# Nanobody variants against replication factor A protein 3

A phenylalanine on a β-strand is the most distinctive residue of the site examined here, a surface of strands and loops on replication factor A protein 3 from Triparma. Variants of a 116-residue nanobody were ranked against this target, each made from the running best and compared with it. All structures and binding effects described were computed, not measured.

Target sequence: MAGPEAQQEPGFYPRINATMVKEPRYANLIVSIVGKCISNDGSSMMLETGDGQQVRIVHEGAMEPGQQTAYVEIVGCVTEDFVQHFVCRPMGDEFDLETYNEMIMLQNTKYQNITFQDEYITA

Starting nanobody sequence: QLQLVESGGGLVQAGGSMRLSCAASGSISGYGMGWHRQAPGKQRELVAAIGDGSTFYDDSVKGRFTISRDNTKNTVYLQMNSLKVEDTAVYYCARYDFGPDFYYYWGQGTQVTVSS

The predicted pose of the binder on its target:
């Protein structure tokens, strides 16, 4: 059999809110989480998502306090009850978290029998 | 289109060491990068990831594997020490992108085989 002619194929990771961080199906997965920066102590940030819940983002100094826009997107890894930050994208000082959360809930209800990582891995 | 090319895999005896490299055809600066692996008959799993100053390791590899990056060379590394037979897998490099349509890219993978 000829070896793969491989070109990269895009993967897909879930968009989640703070409540979903605690769900076992997201443990140790790469996720995207969007929220309002509530506090940042230089090692961790508290991020409030559109469901009104907060989650700790561990960033170990990558995000200097006072330098973030009010809203950010974090791509990171879910670890038990926090997210280990990998990168942060500014989302500005105004963002409709409630509408975004509605989209998250619809997207994750549609895929409730297949996690994004499971679908990606089995494909 | 971004290309990721893994290298450094091969056959190694248990207890040995191996270093994997992942060369990107574009910038990795500002992106999270990671290594995933897939053993025969198993699902692909996250092994290690590195962001801007932060790292993650699966519990099965903590203390044995080290991920690192050189943004000026657009390269990510995985140093694997104290290798075990259960580390046998194809190892894939990934870049984690922002955006609604694409979340990360994969390389072709490099085979790591650990013999007892």
């Amino acid at each position: 059999m000829a070896g793969p002619e491989a070109q990269q194929e895009p993967g897909f990771y879930p968009r989640i809110n703070a409540t979903m961080v605690k769900e076992p199906r997201y443990a140790n997965l790469i996720v995207s989480i969007v929220g309002k920066c509530i506090s940042n102590d230089g090692s961790s940030m508290m991020l409030e998502t559109g469901d009104g819940q907060q989650v700790r983002i561990v960033h170990e100094g990558a995000m200097e306090p006072g330098q973030q826009t009010a809203y950010v997107e974090i791509v990171g890894c879910v670890t038990e009850d926090f997210v280990q930050h990998f990168v942060c994208r500014p989302m500005g000082d105004e963002f409709d978290l409630e509408t975004y959360n509605e989209m998250i809930m619809l997207q994750n209800t549609k895929y409730q029998n297949i996690t994004f990582q499971d679908e990606y891995i089995t494909a | 289109q971004l290309q990721l090319v893994e290298s450094g895999g091969g056959l190694v005896q248990a207890g040995g060491s191996m270093r994997l490299s992942c060369a990107a055809s574009g910038s990795i600066s500002g992106y999270g990068m990671g290594w995933h692996r897939q053993a025969p008959g198993k699902q692909r799993e996250l092994v290690a990831a590195i962001g801007d100053g932060s790292t993650f390791y699966d519990d099965s590899v903590k203390g044995r594997f080290t991920i690192s990056r050189d943004n000026t060379k657009n390269t990510v590394y995985l140093q694997m020490n104290s290798l075990k037979v259960e580390d046998t897998a194809v190892y894939y490099c990934a870049r984690y992108d922002f955006g609604p349509d694409f979340y990360y890219y994969w390389g072709q993978g490099t085979q790591v085989t650990v013999s007892s």

Residues are numbered sequentially along each chain, not by an antibody scheme. All substitutions were in the binder, whose variable loops are CDR1, CDR2 and CDR3.

## Trial 1: D97I

D97I replaced a CDR3 aspartate with a branched hydrophobic residue. The starting design could not be placed reliably on the target, so D97 had no assignable contacts. The variant came out behind in the prediction and was dropped. Its placement was also uncertain, leaving no contacts to explain the result.

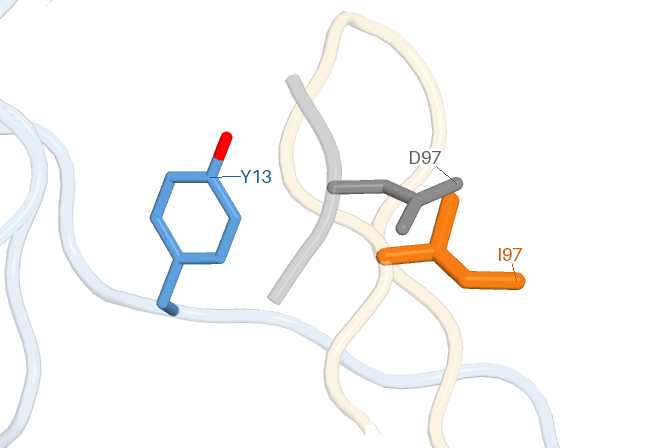
D97I with target Y13, showing the old side chain in gray, the new one in orange and the target in blue. Only one of the repeated predictions is pictured each time, with dashes for its possible hydrogen bonds; only those that persist from model to model count as bonds in the text.

## Trial 2: G32A and F102W

G32A added a methyl group in CDR1, and F102W enlarged an aromatic ring in CDR3, again in the unplaced starting design. The pair was predicted to be helpful and became the running best. The binder now had a defined pose, with A32 resting on target F86. W102 lay against target R15 and Q107 and formed a main-chain hydrogen bond with Y13. Added nonpolar surface may have settled the loops, but neither substitution could be credited alone.

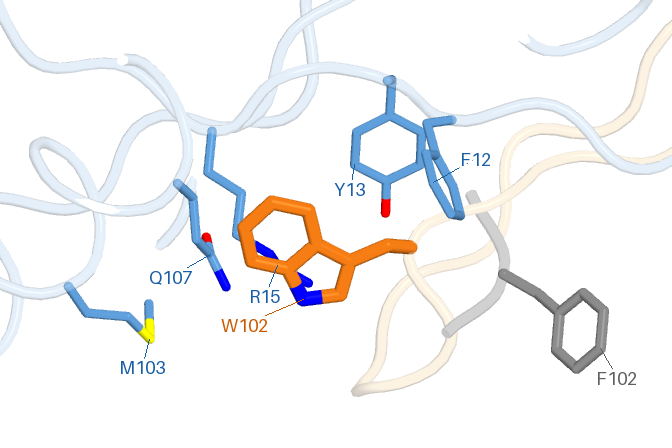
F102W with target F12, Y13, R15, M103 and Q107.

## Trial 3: W102R

W102R put arginine in place of the tryptophan that contacted target Y13, R15 and Q107. It was expected to enhance affinity and was carried forward. R102 kept the main-chain pairing with target Y13, made a further hydrogen bond to that backbone, and lay along Y13, P14 and R15. A flexible hydrogen-bond donor may suit this loop well enough to offset the nearby positive charge of target R15.

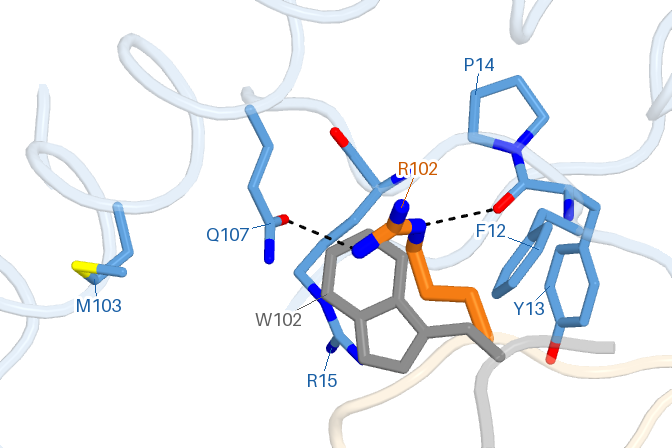
W102R with target Y13, P14, R15 and Q107.

## Trial 4: G51F

G51F introduced a ring at a CDR2 glycine that only grazed target F86 and V87. The prediction put this variant far behind, and it was discarded. No reliable pose remained, suggesting that the glycine's light contact did not signal room for a side chain.

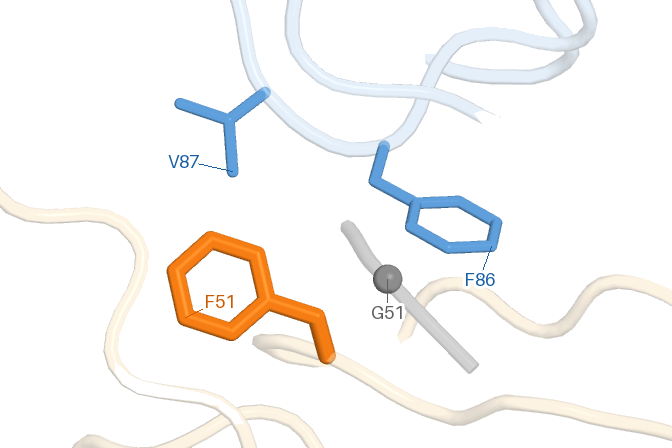
G51F with target F86 and V87.

## Trial 5: Y104R

Y104R replaced a CDR3 tyrosine that touched target G11, F12, Y13 and Y120 and paired with the backbone of G11. The substitution was predicted to be harmless but offered no clear gain, so Y104 stayed. R104 retained the backbone bond and leaned on target Y13, while the other packing disappeared. The main chain may therefore matter more here than the ring.

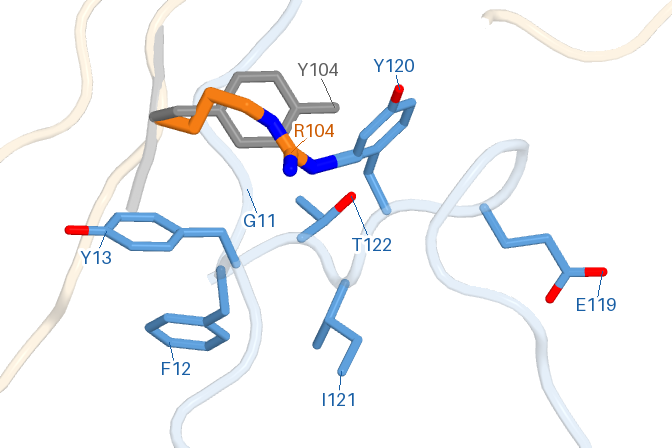
Y104R with target G11, F12, Y13 and Y120.

## Trial 6: S54G

S54G removed the side chain of a CDR2 serine that hydrogen-bonded to the backbone of target H85. The variant came out ahead in the prediction and became the running best. G54 bonded to target H85 through its own backbone, and neighbouring G53 gained main-chain bonds with target E60 and F86. In CDR3, D101 reached target F12 while F98 left target E73. Glycine's conformational freedom probably let CDR2 fit more closely along the target strand.

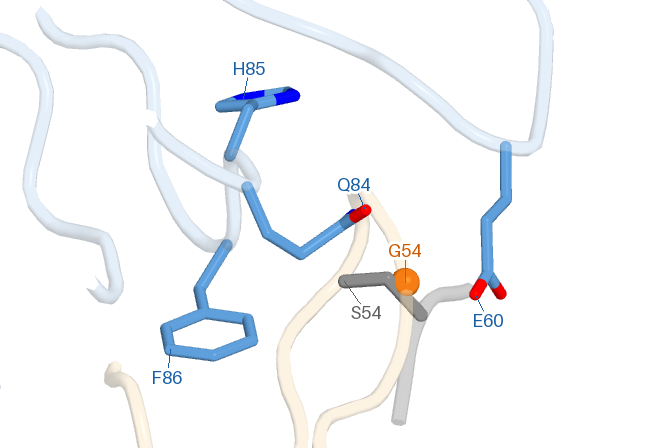
S54G with target E60, Q84, H85 and F86.

## Trial 7: G51T and Y104H

G51T added a branched side chain at the glycine skimming target F86, while Y104H replaced the tyrosine lying on target G11 and F12. Together they were predicted to be very harmful and were not kept. The binder could no longer be placed with confidence. Earlier trials at these positions made G51T the likelier cause, although neither substitution was tested alone.

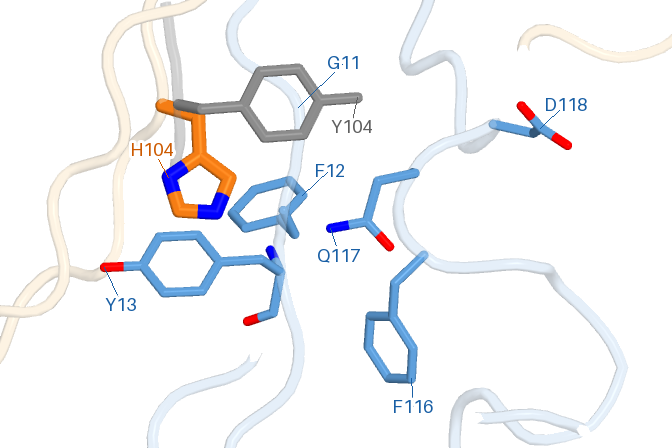
Y104H, overlaid on the earlier pose, with target G11, F12 and Y13.

## Trial 8: F98K and Y103F

In CDR3, F98K replaced a ring seated against target V75, V87 and R89, and Y103F removed the hydroxyl from a tyrosine touching target P10 and F12. A large reduction in affinity was predicted, and the running best stood. The binder adopted a different pose, in which K98 met target T79 and F103 had no consistent partner. Lysine plausibly suited the valine patch poorly, though the effects were not separated.

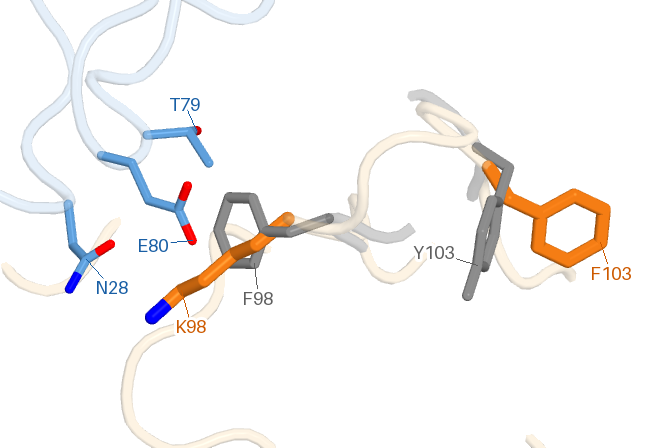
F98K and Y103F with target N28, T79 and E80.

## Trial 9: G51M

G51M placed a flexible, unbranched side chain at the glycine beside target F86. This variant fell far behind in the prediction and was set aside. It had no dependable pose, suggesting that even an adaptable side chain could not be accommodated here.

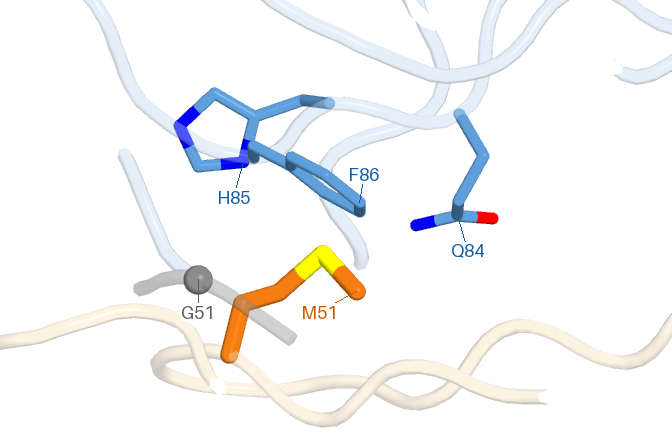
G51M with target Q84, H85 and F86.

## Trial 10: A49L

A49L enlarged a CDR2 alanine that sat against target F86. It was expected to reduce affinity sharply, and alanine was retained. L49 touched target I30 as well as F86, but the binder shifted. Although its V5 reached target P4, A32 lost target F86, G54 its bond to target H85, and D101 its contact with target F12. The extra bulk apparently pushed the binder out of a close fit.

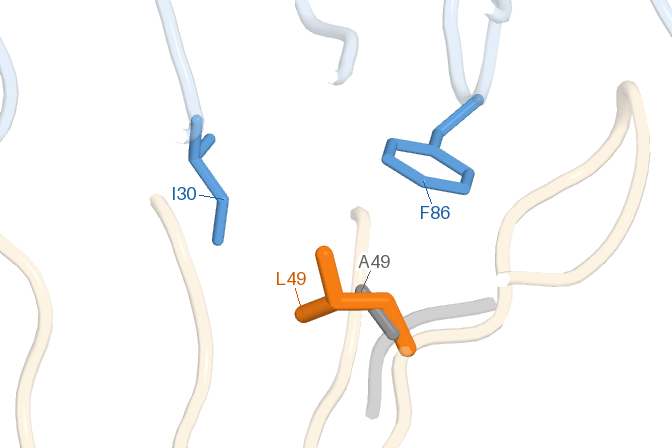
A49L with target I30 and F86.

## Trial 11: G51S and G54S

G51S and G54S put serines at the glycines that respectively brushed target F86 and paired with target H85. The prediction placed the pair far behind, and both glycines stayed. S51 contacted target F86 and bonded to its backbone, whereas S54 scarcely reached target E60 and H85. The pose moved, breaking the main-chain bonds from binder D52 and G53 to target F86 and from G53 to target E60. The new bond seemed a poor exchange for that network. G54S also reversed an earlier gain, so the effect of G51S alone was unresolved.

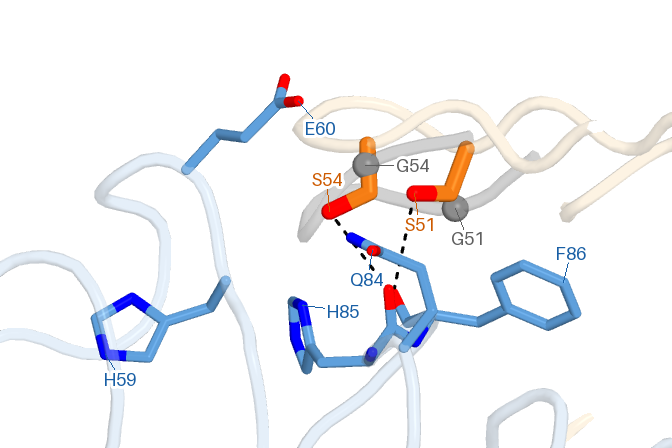
G51S and G54S with target E60, Q84, H85 and F86.

## Trial 12: G51Y and Y103F

G51Y introduced tyrosine at the glycine bordering target F86, and Y103F trimmed the tyrosine on target P10 and F12. The combination was predicted to be strongly harmful and was rejected. F103 kept the same partners, and Y51 lay against target F86. In the displaced pose, binder L46 and F56 gained contacts, but A32 left target F86, and D52 and G53 lost backbone bonds to target F86 and E60, respectively. These losses pointed toward G51Y without isolating it.

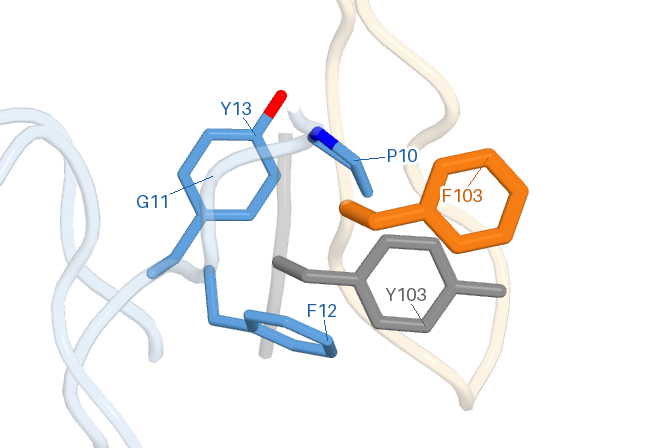
Y103F with target P10, G11, F12 and Y13.

## Trial 13: T55P

T55P replaced a CDR2 threonine in marginal contact with target E60, Q84 and F86. Predicted affinity dropped steeply, leaving the running best unchanged. P55 only brushed target E60 and Q84. The binder moved and made some new contacts, but G53 and G54 lost their main-chain bonds to target E60 and H85, respectively. Proline's constrained backbone probably distorted the adjacent glycine turn.

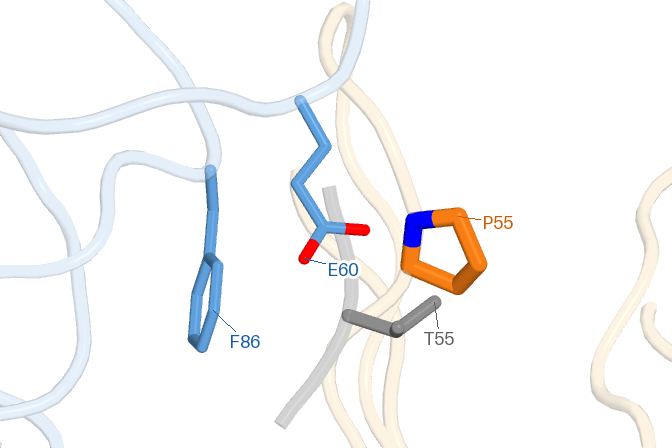
T55P with target E60 and F86.

## Trial 14: I50Q and D97L

I50Q made a CDR2 residue at the fringe of target F86 polar, and D97L replaced an aspartate whose backbone bonded to target Y13. The variant came out far behind in the prediction and was dropped. Q50 and L97 made only faint contact with target I30 and T79, respectively, and the shifted binder lost the backbone bonds of G53 and G54. Either original residue may have supported its loop's shape.

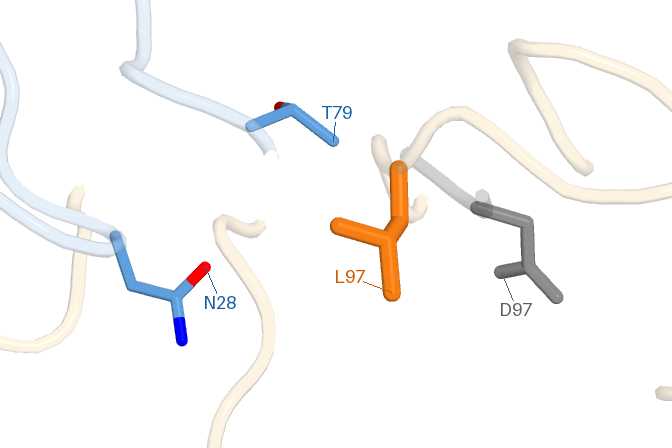
D97L with target N28 and T79.

## Trial 15: A32L and R102Y

A32L enlarged the alanine on target F86. R102Y replaced an arginine that, in the running best, contacted target Y13, R15 and S32 and formed a salt bridge with E73, despite lying near positive R15 and R89. The pair was expected to reduce affinity greatly and was not adopted. No trustworthy pose emerged. Crowding at target F86, loss of the salt bridge, or both could have been responsible.

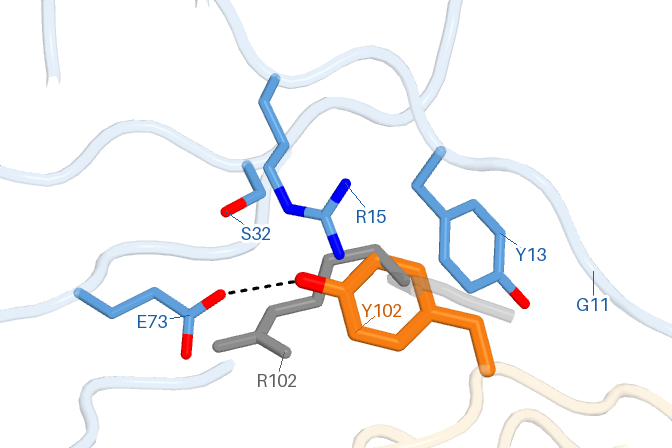
R102Y with target Y13, R15, S32 and E73.

## Trial 16: G53H and Y96I

G53H added a ring to the CDR2 glycine paired with target E60 and F86, and Y96I replaced a CDR3 tyrosine resting on target Y13 and I30. These substitutions were predicted to be harmful together and were not kept. H53 preserved the backbone bonds and touched target M63, H85, F86 and V87, while I96 kept the tyrosine's partners. The pose shifted, however, separating binder D101 from target F12 and binder W106 from target Q8. Those distant losses may have outweighed the local gains.

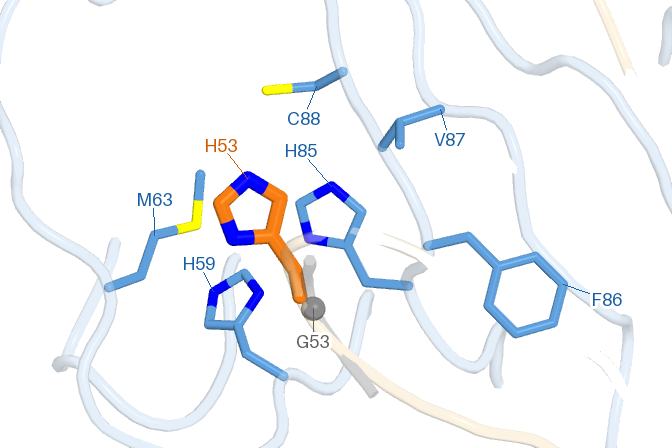
G53H with target M63, H85, F86 and V87.

## Trial 17: G53D

G53D placed an acidic side chain at the same glycine, whose backbone bonded to target E60 and F86. Predicted affinity was essentially unchanged, and glycine was retained. D53 kept the bond to target F86 but not E60, contacted V87 and C88, and bonded to the C88 backbone. Nearby, binder G54 switched its bond from target H85 to F86, and binder D52 lost its own. Gains and losses appeared to balance.

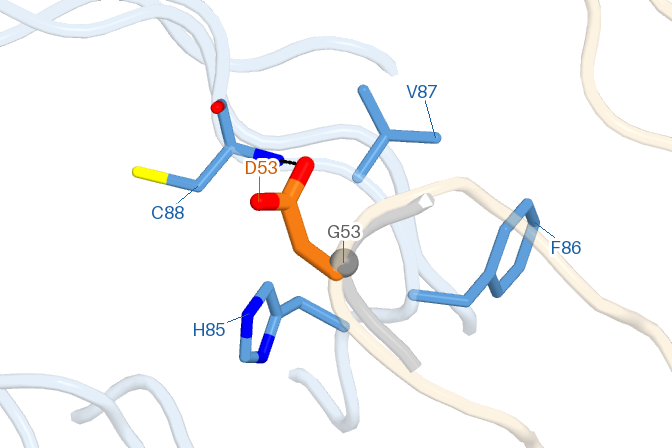
G53D with target H85, F86, V87 and C88.

## The overall best design

The best design came from trial 6 and differed from the start by G32A, S54G and F102R. It came out far ahead of the start in the prediction, with a confidently modelled interface.

Final nanobody sequence: QLQLVESGGGLVQAGGSMRLSCAASGSISGYAMGWHRQAPGKQRELVAAIGDGGTFYDDSVKGRFTISRDNTKNTVYLQMNSLKVEDTAVYYCARYDFGPDRYYYWGQGTQVTVSS

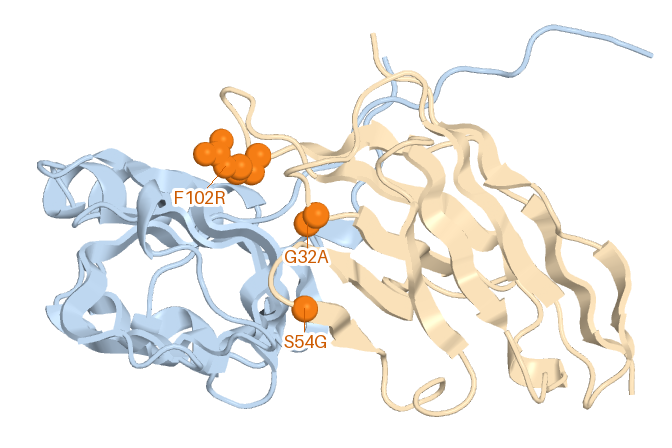
The final complex, with the target in pale blue, the binder in pale orange and the side chains that differ from the start as orange spheres.

## What this target wants from a binder

The predictions favored small binder residues around target F86. Binder A32, A49 and F56 packed against it, while the backbone of binder residues 52–54 hydrogen-bonded to target E60, H85 and F86. Glycine was preferred to serine at binder position 54, and position 53 tolerated aspartate.

They also favored a CDR3 running along the target's N-terminal loop, with binder R102 and Y104 pairing with the backbones of target Y13 and G11. Arginine was preferred to tryptophan at position 102, where it could reach target E73, and position 104 accepted tyrosine or arginine. Binder aromatics Y96, F98 and Y103 covered largely nonpolar patches, although none was varied alone.

The predictions argued most consistently against a side chain at binder position 51, since every variant carrying one fell far behind. They also disfavored leucine at 49, proline at 55 and branched hydrophobic replacements for D97. Overall, they favored preserving the close backbone fit of both loops over adding side-chain contacts that displaced it.